Reading a nanobody interface on a ubiquitin-like domain

The target is a ubiquitin-like domain-containing protein from Lymnaeoidea, and the sequence used here may be just one domain of it. The site is made mostly of loops, with contributions from strand residues and a pair of helical tyrosines.

Target sequence: MMSGDAVRYCRIEFHCQINQRTISLHQADCGTLTRIMNLKKDLENVFGLPPDQQEWYIREIQLHNEQNLQYYGIKDNSGNRNPFKIFVKNR

Starting nanobody (VHH): QVQLQESGGGLVQPGGSLRLSCAASGSISDINFLGWYRQPPGKQREWVATIVNVGREHYADSVKGRFAISRDNAKNTVYLQMNDLKPEDTAVYYCNAFDNNVDSWGQGTQVTVSS

In silico complex, binder last:
Amino acid sequence: MMSGDAVRYCRIEFHCQINQRTISLHQADCGTLTRIMNLKKDLENVFGLPPDQQEWYIREIQLHNEQNLQYYGIKDNSGNRNPFKIFVKNR
Amino acid sequence: QVQLQESGGGLVQPGGSLRLSCAASGSISDINFLGWYRQPPGKQREWVATIVNVGREHYADSVKGRFAISRDNAKNTVYLQMNDLKPEDTAVYYCNAFDNNVDSWGQGTQVTVSS
């Protein structure tokens, strides 16, 4: 619809890890109000992991499926900000 | 880059309490992550607690139920209330601001828990 910029997106750099070692990187624009479970579903093929085996972290904070990125303070996609890093660990 | 200064450290007996303060040189209301880290003697710096810009609090397992992080945006200050202190809580405690993938650190304040 013509409401324009109602949906907010954030550039995320995903670090897929095995045994605390980053094995791959992936960047995507993620809706900041999208439920994290839905983001995990969208990225299942990228990580080769079903959502229930994806544990997401920003720094030391684990992201829970029923929340969104804004809940964790990730709401700014403006300007020249560097992508936020999310670490994806196999459960 | 915000400048941070901790205070409130000291010597305390096991089971005691301390409140740490971290004064910021500017507004903290929009900083993504404000937090506390600590460095025990001879060990690497470890995470203690984070308060995100929307007010949610997160804690390391070793301090859950004993420590409480808070912020006062009007005073540009972050606090760490430490209760039921144990000898293993002995460390230099550092205030941290993380915004736009850049860390700012305070100078640290010593907390010693000893009988």

Nothing here is measured at the bench, as both structures and outcomes are computed predictions. Numbering runs sequentially along each chain and follows no antibody scheme.

At the start, the binder surrounds target Arg59 with Asp103, Phe98, Asn96 and framework Tyr37, while Tyr37 and Trp47 meet target Glu60. CDR2 covers target Ile61, Tyr71, Tyr72 and Gly73, CDR1 reaches target Ile58, Gly73 and Phe84, and CDR3 follows the target loop from Arg81 to Pro83. Every edit is in the binder, and each candidate is built on and compared with the working design, the best so far.

The first candidate is Phe33Ile + Asn53His. Phe33 in CDR1 rests against target Ile58, and Asn53 in CDR2 hydrogen-bonds to the backbone of target Gly73. The candidate ranks far worse, so the starting sequence stays. It cannot be placed reliably on the target, which leaves no contacts to explain the loss.

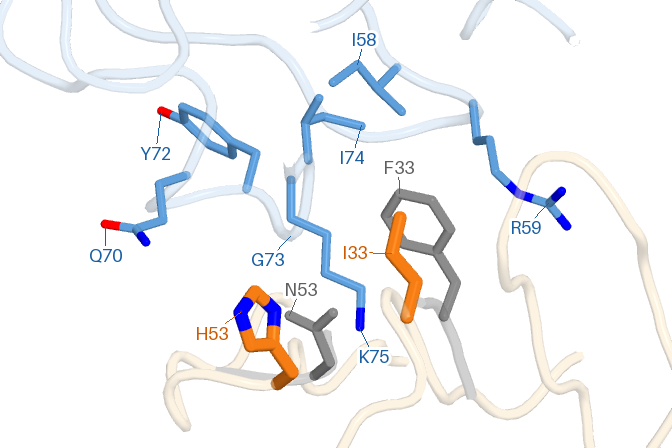
Asn53His and Phe33Ile near target Ile58, Tyr72 and Gly73, with old side chains gray, new ones orange and target residues blue. Each close-up shows one of several predicted models, with close polar atoms joined by dashes; the text follows the consensus of the predictions, so the two can differ.

Next comes Phe33Arg + Val52Ile + Asn53Tyr + Val54Thr. Besides the same two positions, this changes Val52, which lies against target Tyr72, and Val54, which grazes target Gln70, Tyr71 and Gly73. The set is predicted to boost binding, and all four edits enter the working design. Arg33 hydrogen-bonds to the backbone of target Tyr72, Ile52 still meets that tyrosine, and Tyr53 covers target Gly73 and Lys75, while Thr54 makes no lasting contact. Binder Trp47 gains target Ile61, and binder Asn32 leaves target Phe84. Arginine's reach and the broad tyrosine ring plausibly help, though no edit can be credited alone.

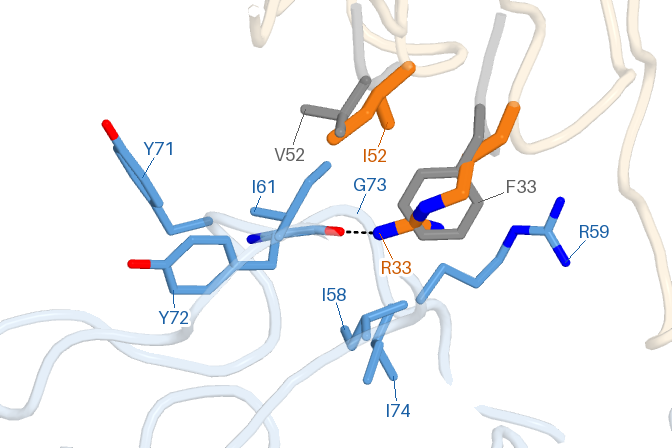
Phe33Arg and Val52Ile beside target Ile58, Ile61 and Tyr72.

Tyr53Gln + His58Ile + Asn100Gln + Asn101Tyr spans two loops. Tyr53 covers target Gly73 and Lys75, His58 meets target Ile61 and Tyr72, and the asparagines bond to the target backbone at Asn82 and Pro83. The result is a large predicted loss, with no dependable binding geometry. Removing CDR2 rings and disturbing CDR3 hydrogen bonds could both contribute.

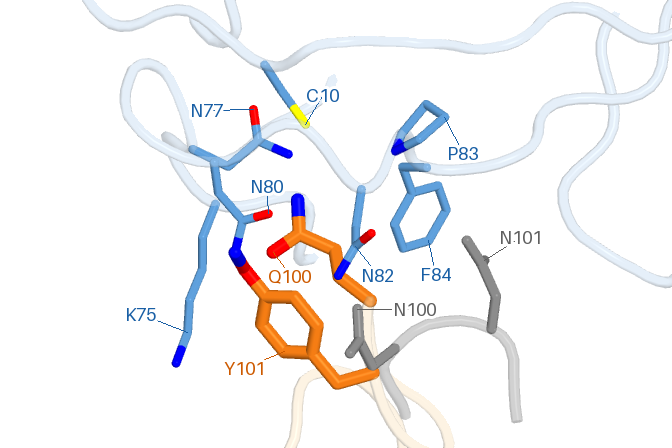
Asn100Gln and Asn101Tyr along target Asn82, Pro83 and Phe84.

In Asp30Glu + Tyr53Ile + Phe98Thr + Asp103His, the first two positions lie by target Lys75, Asp30 only marginally. Phe98 leans on target Arg59, and Asp103 forms a salt bridge with it. This is a far poorer predicted binder, and its placement is uncertain. Depriving the arginine of both an aromatic face and a countercharge is one likely cause.

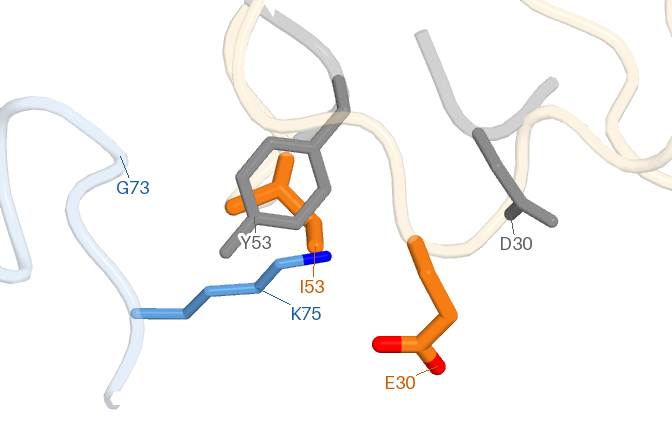
Tyr53Ile and Asp30Glu with target Gly73 and Lys75.

Asp30Ile + Asn32Arg + Ile52Trp + Asp103Pro changes the same two aspartates, along with Asn32, which bonds to the backbone of target Gly73, and Ile52, which sits on target Tyr72. It is predicted to diminish binding sharply, and no trustworthy complex emerges. The larger side chains may crowd the site, and proline cannot form the salt bridge.

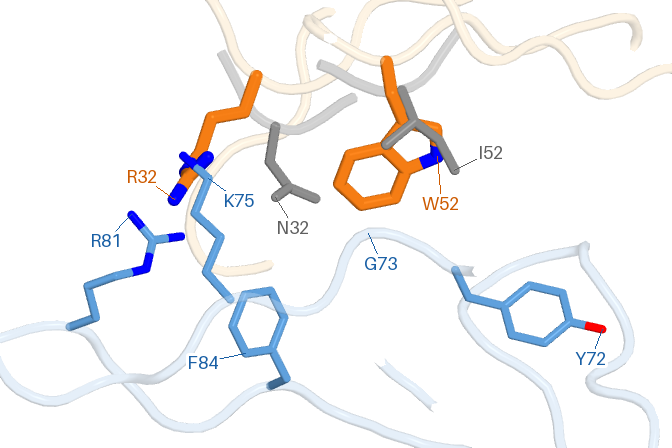
Ile52Trp and Asn32Arg, overlaid on the working design's pose, near target Tyr72, Gly73 and Phe84.

Asp30Asn + Asp103His alters only the aspartates, one skimming target Lys75 and the other paired with target Arg59. It too ranks far worse, without a settled pose. Since Asp30 makes so little contact, the salt bridge is the stronger suspect, although both negative charges go together.

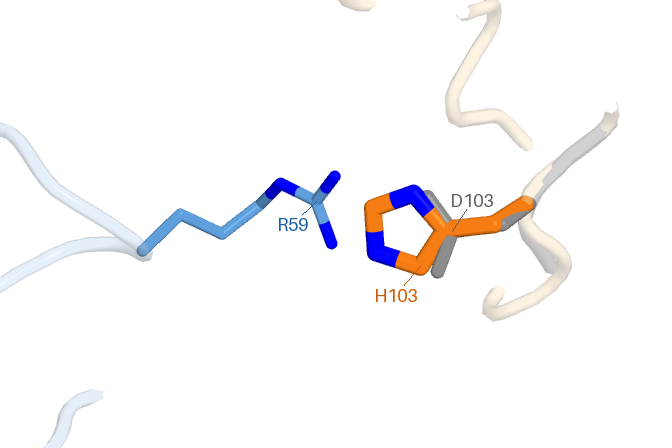
Asp103His, overlaid on the working design's pose, next to target Arg59.

Arg33Gln + Phe98Thr replaces the hydrogen-bond donor to the backbone of target Tyr72 and the ring against target Arg59. A large predicted loss follows, and the binder has no reliable position. Asp103 is still present, so the acid alone appears insufficient to hold the interface.

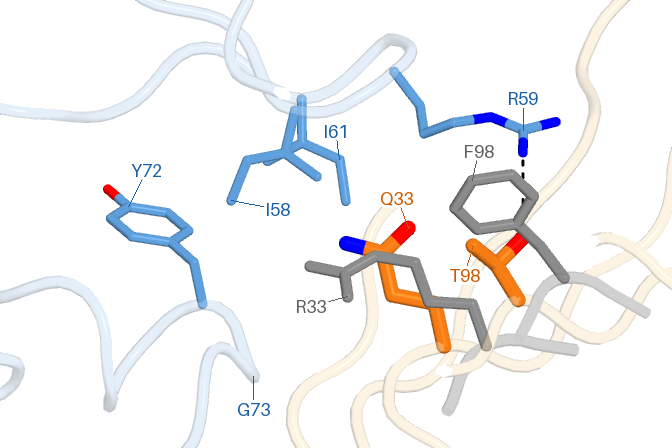
Arg33Gln and Phe98Thr around target Ile58, Arg59 and Tyr72.

Asp30Leu + Tyr53Ser + Arg56Pro + Asp103Pro revisits the two neighbours of target Lys75 and the salt bridge to target Arg59. It also takes in Arg56, which lies along target Tyr71 and bonds to its backbone and side chain. The candidate is a much poorer predicted binder. There is no credible pose to inspect, but proline can supply neither arginine's hydrogen bonds nor aspartate's charge.

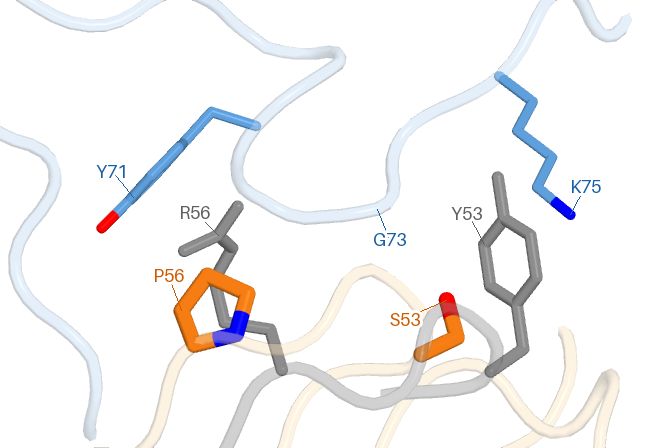
Arg56Pro and Tyr53Ser by target Tyr71, Gly73 and Lys75.

Asn32Gly + Arg33Leu + Ile52Ser + Asn100Pro edits three residues that hold target Tyr72 and Gly73, plus one bonded to the backbone of target Asn82. It ranks far worse. Gly32, Leu33 and Ser52 only brush the target, while Pro100 settles against target Asn82, Pro83 and Phe84. The backbone of binder Asp30 gains a bond to target Lys75, but binder Arg56 and Asn101 lose hydrogen bonds and Asp103 loses its salt bridge. The new packing apparently cannot offset this general loosening.

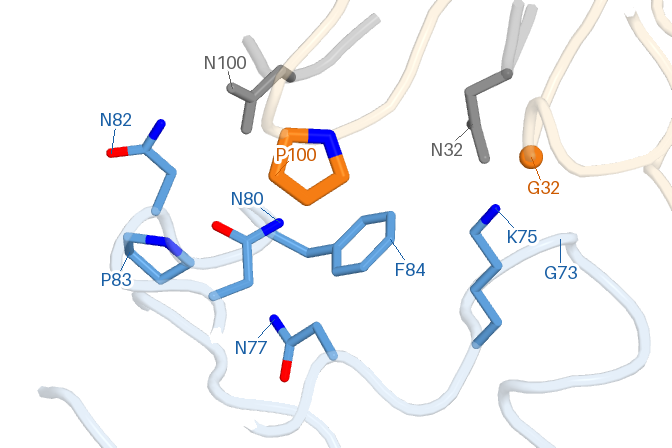
Asn100Pro and Asn32Gly with target Gly73, Asn82, Pro83 and Phe84.

His58Phe + Asp99Glu changes the CDR2 ring on target Ile61 and Tyr72, and a CDR3 acid paired with target Arg81. It brings a large predicted gain, and both edits join the working design. Phe58 keeps the histidine's partners and adds target Tyr71, whereas Glu99 has no persistent contact. Binder Asn101 gains a hydrogen bond to target Asn82, Asn100 loses its bond to that residue's backbone, and Arg56 loses its bond to the side chain of target Tyr71. A larger, less polar ring probably suits this hydrophobic patch, though its effect is not separated from that of Glu99.

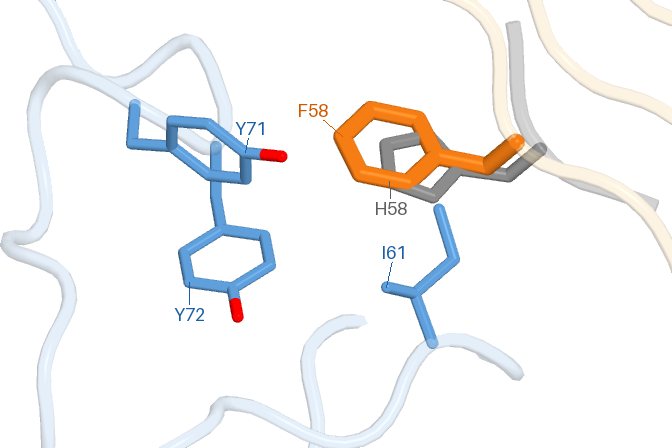
His58Phe among target Ile61, Tyr71 and Tyr72.

Arg33Asn + Arg56Lys exchanges the arginines that bond to the target backbone at Tyr72 and Tyr71. The pair is predicted to diminish binding. Asn33 merely grazes target Arg59, and Lys56 stays against target Tyr71 without the hydrogen bond. Arginine's long reach and forked tip may be what these backbone groups need.

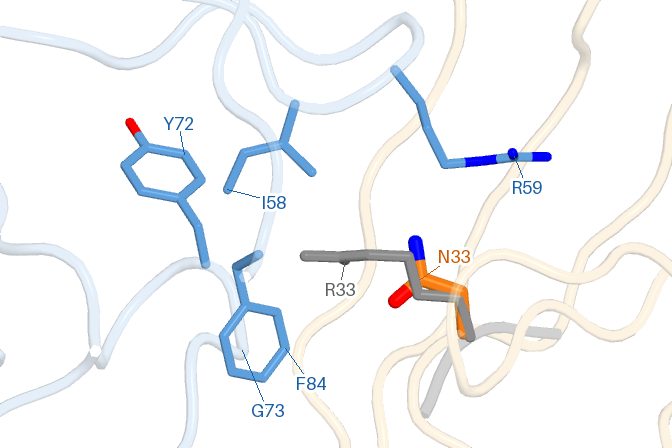
Arg33Asn near target Ile58, Arg59 and Tyr72.

With Phe98Leu + Asn100Gln, the residues in question are the ring on target Arg59 and an asparagine whose own backbone now bonds to target Asn82. The predicted loss is large. Leu98 still touches the arginine, but Gln100 hardly reaches target Asn82, and binder Asn101 loses its bond there. New contacts from binder Asp30 to target Lys75 and binder Ile52 to target Gly73 do not compensate. Leucine may be a poor substitute for a flat ring, or the loosened loop may matter more.

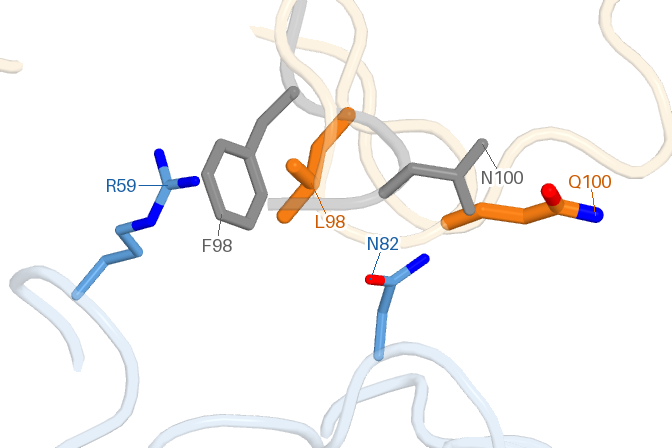
Asn100Gln and Phe98Leu beside target Arg59 and Asn82.

Ile52Ser + Phe58Val + Asn101Ser + Asp103Gln involves two residues on the target's tyrosine patch, the asparagine bonded to target Asn82 and Pro83, and the acid at target Arg59. It ranks far worse and finds no convincing orientation. Less hydrophobic bulk and weaker polar anchoring probably add up.

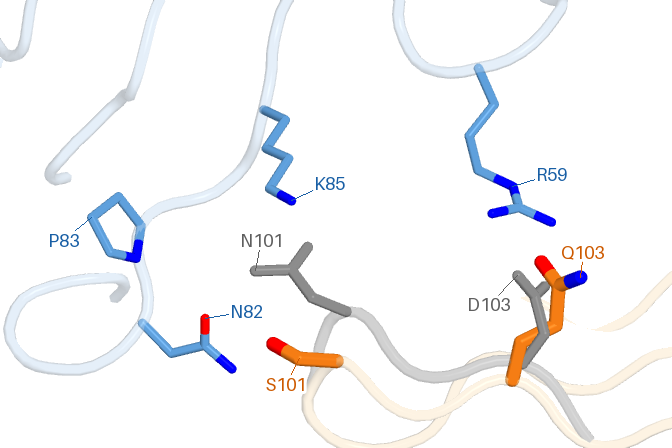
Asn101Ser and Asp103Gln, overlaid on the working design's pose, near target Arg59, Asn82 and Pro83.

Arg33Phe + Phe98Trp + Asn101Ala + Asp103Glu changes the donor to target Tyr72, the ring and acid at target Arg59, and the link to target Asn82 and Pro83. This is a poorer predicted binder. Glu103 preserves the salt bridge, Trp98 spreads over target Ile58, Arg59 and Phe84, and Phe33 meets target Ile58. Ala101 still touches target Asn82, but hydrogen bonds from binder positions 33, 100 and 101 disappear, which may outweigh the added contacts.

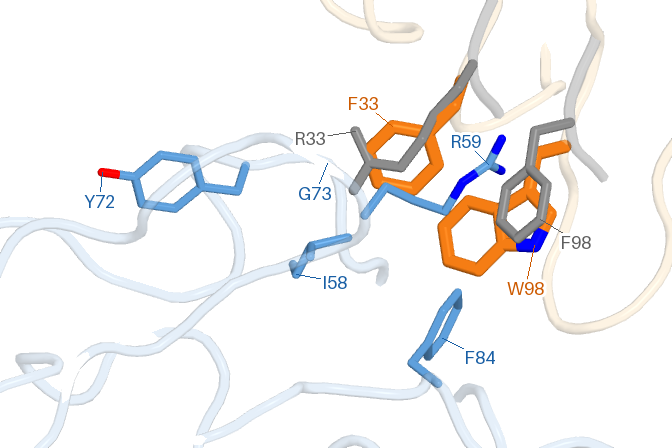
Arg33Phe and Phe98Trp with target Ile58, Arg59, Tyr72 and Phe84.

Tyr53Trp + Arg56Thr + Phe58Met + Asn100Ser edits the CDR2 face that runs across target Lys75, Gly73, both tyrosines and Ile61, along with a CDR3 contact to target Asn82. It is predicted to diminish binding greatly. The modelled complex is too uncertain to show which edit is responsible.

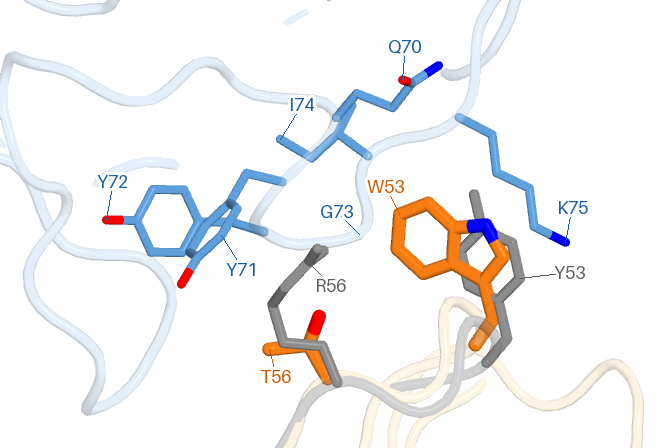
Tyr53Trp and Arg56Thr, overlaid on the working design's pose, by target Tyr71, Gly73 and Lys75.

Arg56Ser + Phe58Ile concerns two residues touching target Tyr71, with Phe58 also on target Ile61 and Tyr72. The candidate ranks far worse. Ser56 touches target Tyr71 without the backbone bond, and binder Ile58 no longer reaches that tyrosine. Binder Asn101 lets go of target Asn82, and binder Arg33 comes close to the like-charged target Arg59. A weaker hold on Tyr71, perhaps compounded by repulsion, is a reasonable explanation.

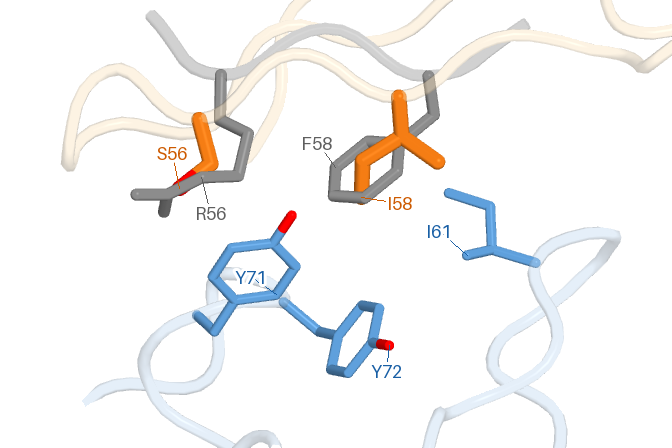
Phe58Ile and Arg56Ser among target Ile61, Tyr71 and Tyr72.

Arg33Phe + Asn101Gly swaps side chains that hydrogen-bond to target Tyr72 and to target Asn82 and Pro83, respectively. The outcome is a predicted loss. Phe33 lies against target Ile58 and Arg59, while Gly101 makes no stable contact. Again, packing seems not to repay the missing hydrogen bonds, and glycine may also make CDR3 more mobile.

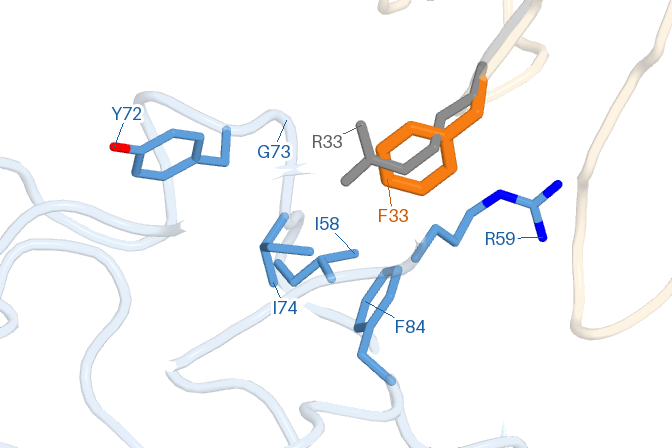
Arg33Phe beside target Ile58, Arg59 and Tyr72.

In Asn32His + Tyr53Gln + Arg56Gly + Asp103Ser, the outgoing Asn32 touches target Gly73 and, in this working design, Phe84. The others engage target Gly73 and Lys75, Tyr71, and Arg59. It is a far poorer predicted binder with no well-defined pose, plausibly because anchors across the site go at once.

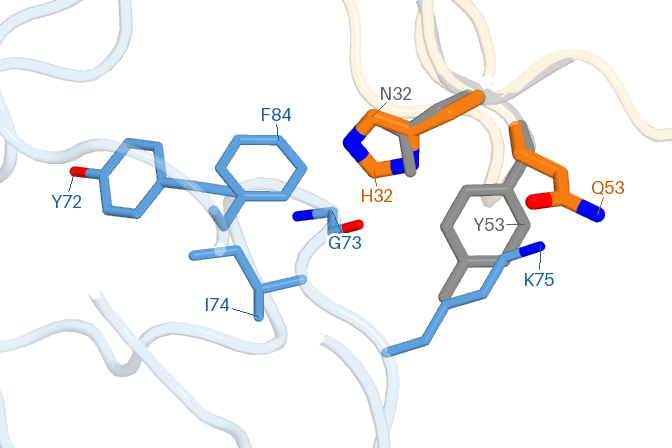
Asn32His and Tyr53Gln, overlaid on the working design's pose, near target Gly73, Lys75 and Phe84.

Ile52Val + Arg56Gly + Phe58Arg + Asn96Asp changes three residues around target Tyr71 and Tyr72, plus Asn96, now only lightly touching target Arg59. It ranks far worse and cannot be positioned with confidence. Trimming the packing while putting a charge on the hydrophobic patch is a likely cause.

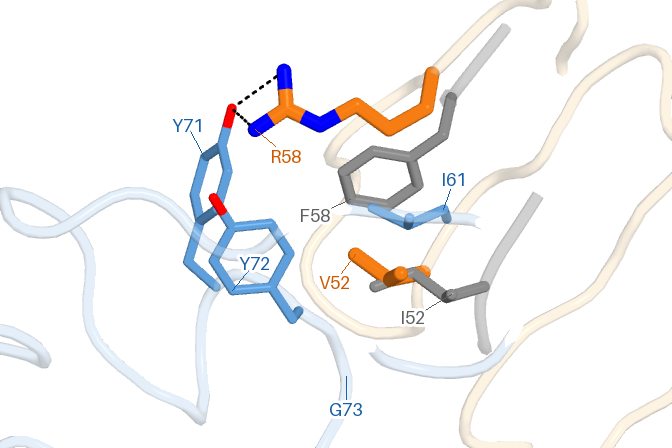
Phe58Arg and Ile52Val with target Ile61, Tyr71 and Tyr72.

The best design overall carries Phe33Arg + Val52Ile + Asn53Tyr + Val54Thr + His58Phe + Asp99Glu. It ranks far better than the start, and its interface is predicted with confidence.

Final sequence: QVQLQESGGGLVQPGGSLRLSCAASGSISDINRLGWYRQPPGKQREWVATIIYTGREFYADSVKGRFAISRDNAKNTVYLQMNDLKPEDTAVYYCNAFENNVDSWGQGTQVTVSS

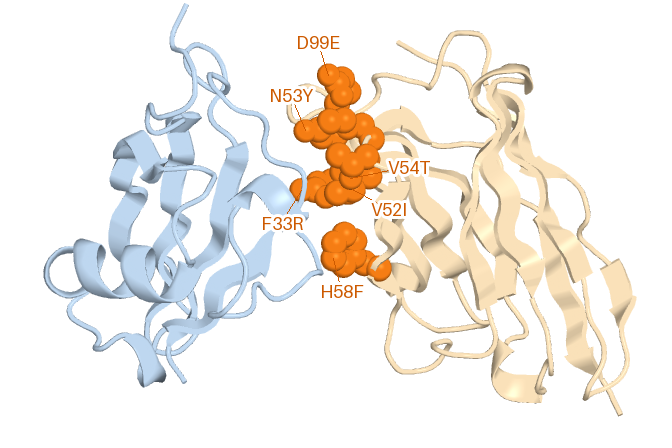
The whole final complex, with the target pale blue, the binder pale orange and side chains that differ from the start as orange spheres.

Against this target, the predictions favor hydrophobic cover for Ile61, Tyr71 and Tyr72, supplied by binder Phe58 and Ile52 with support from Trp47 and Thr50, and a tyrosine at binder position 53 over target Gly73 and Lys75. At target Arg59 they favor an acid at binder position 103 and a ring at 98. Every candidate lacking that acid also lacks a reliable pose, though always with other edits present. Binder Tyr37, never edited, bonds to both target Arg59 and Glu60.

Around this core, the predictions favor side chains that donate hydrogen bonds to exposed target backbone: arginines at binder positions 33 and 56, and asparagines at 32 and 101, with Asn100 helping along the target's Asn82 loop. Binder Thr54 and Glu99 are carried along without steady contacts, so their value is unclear. The changes to avoid, as far as these combined edits reveal, are removing the charge at 103, putting an aliphatic or charged side chain at 58, giving up the ring at 98, and trading backbone hydrogen bonds for extra bulk.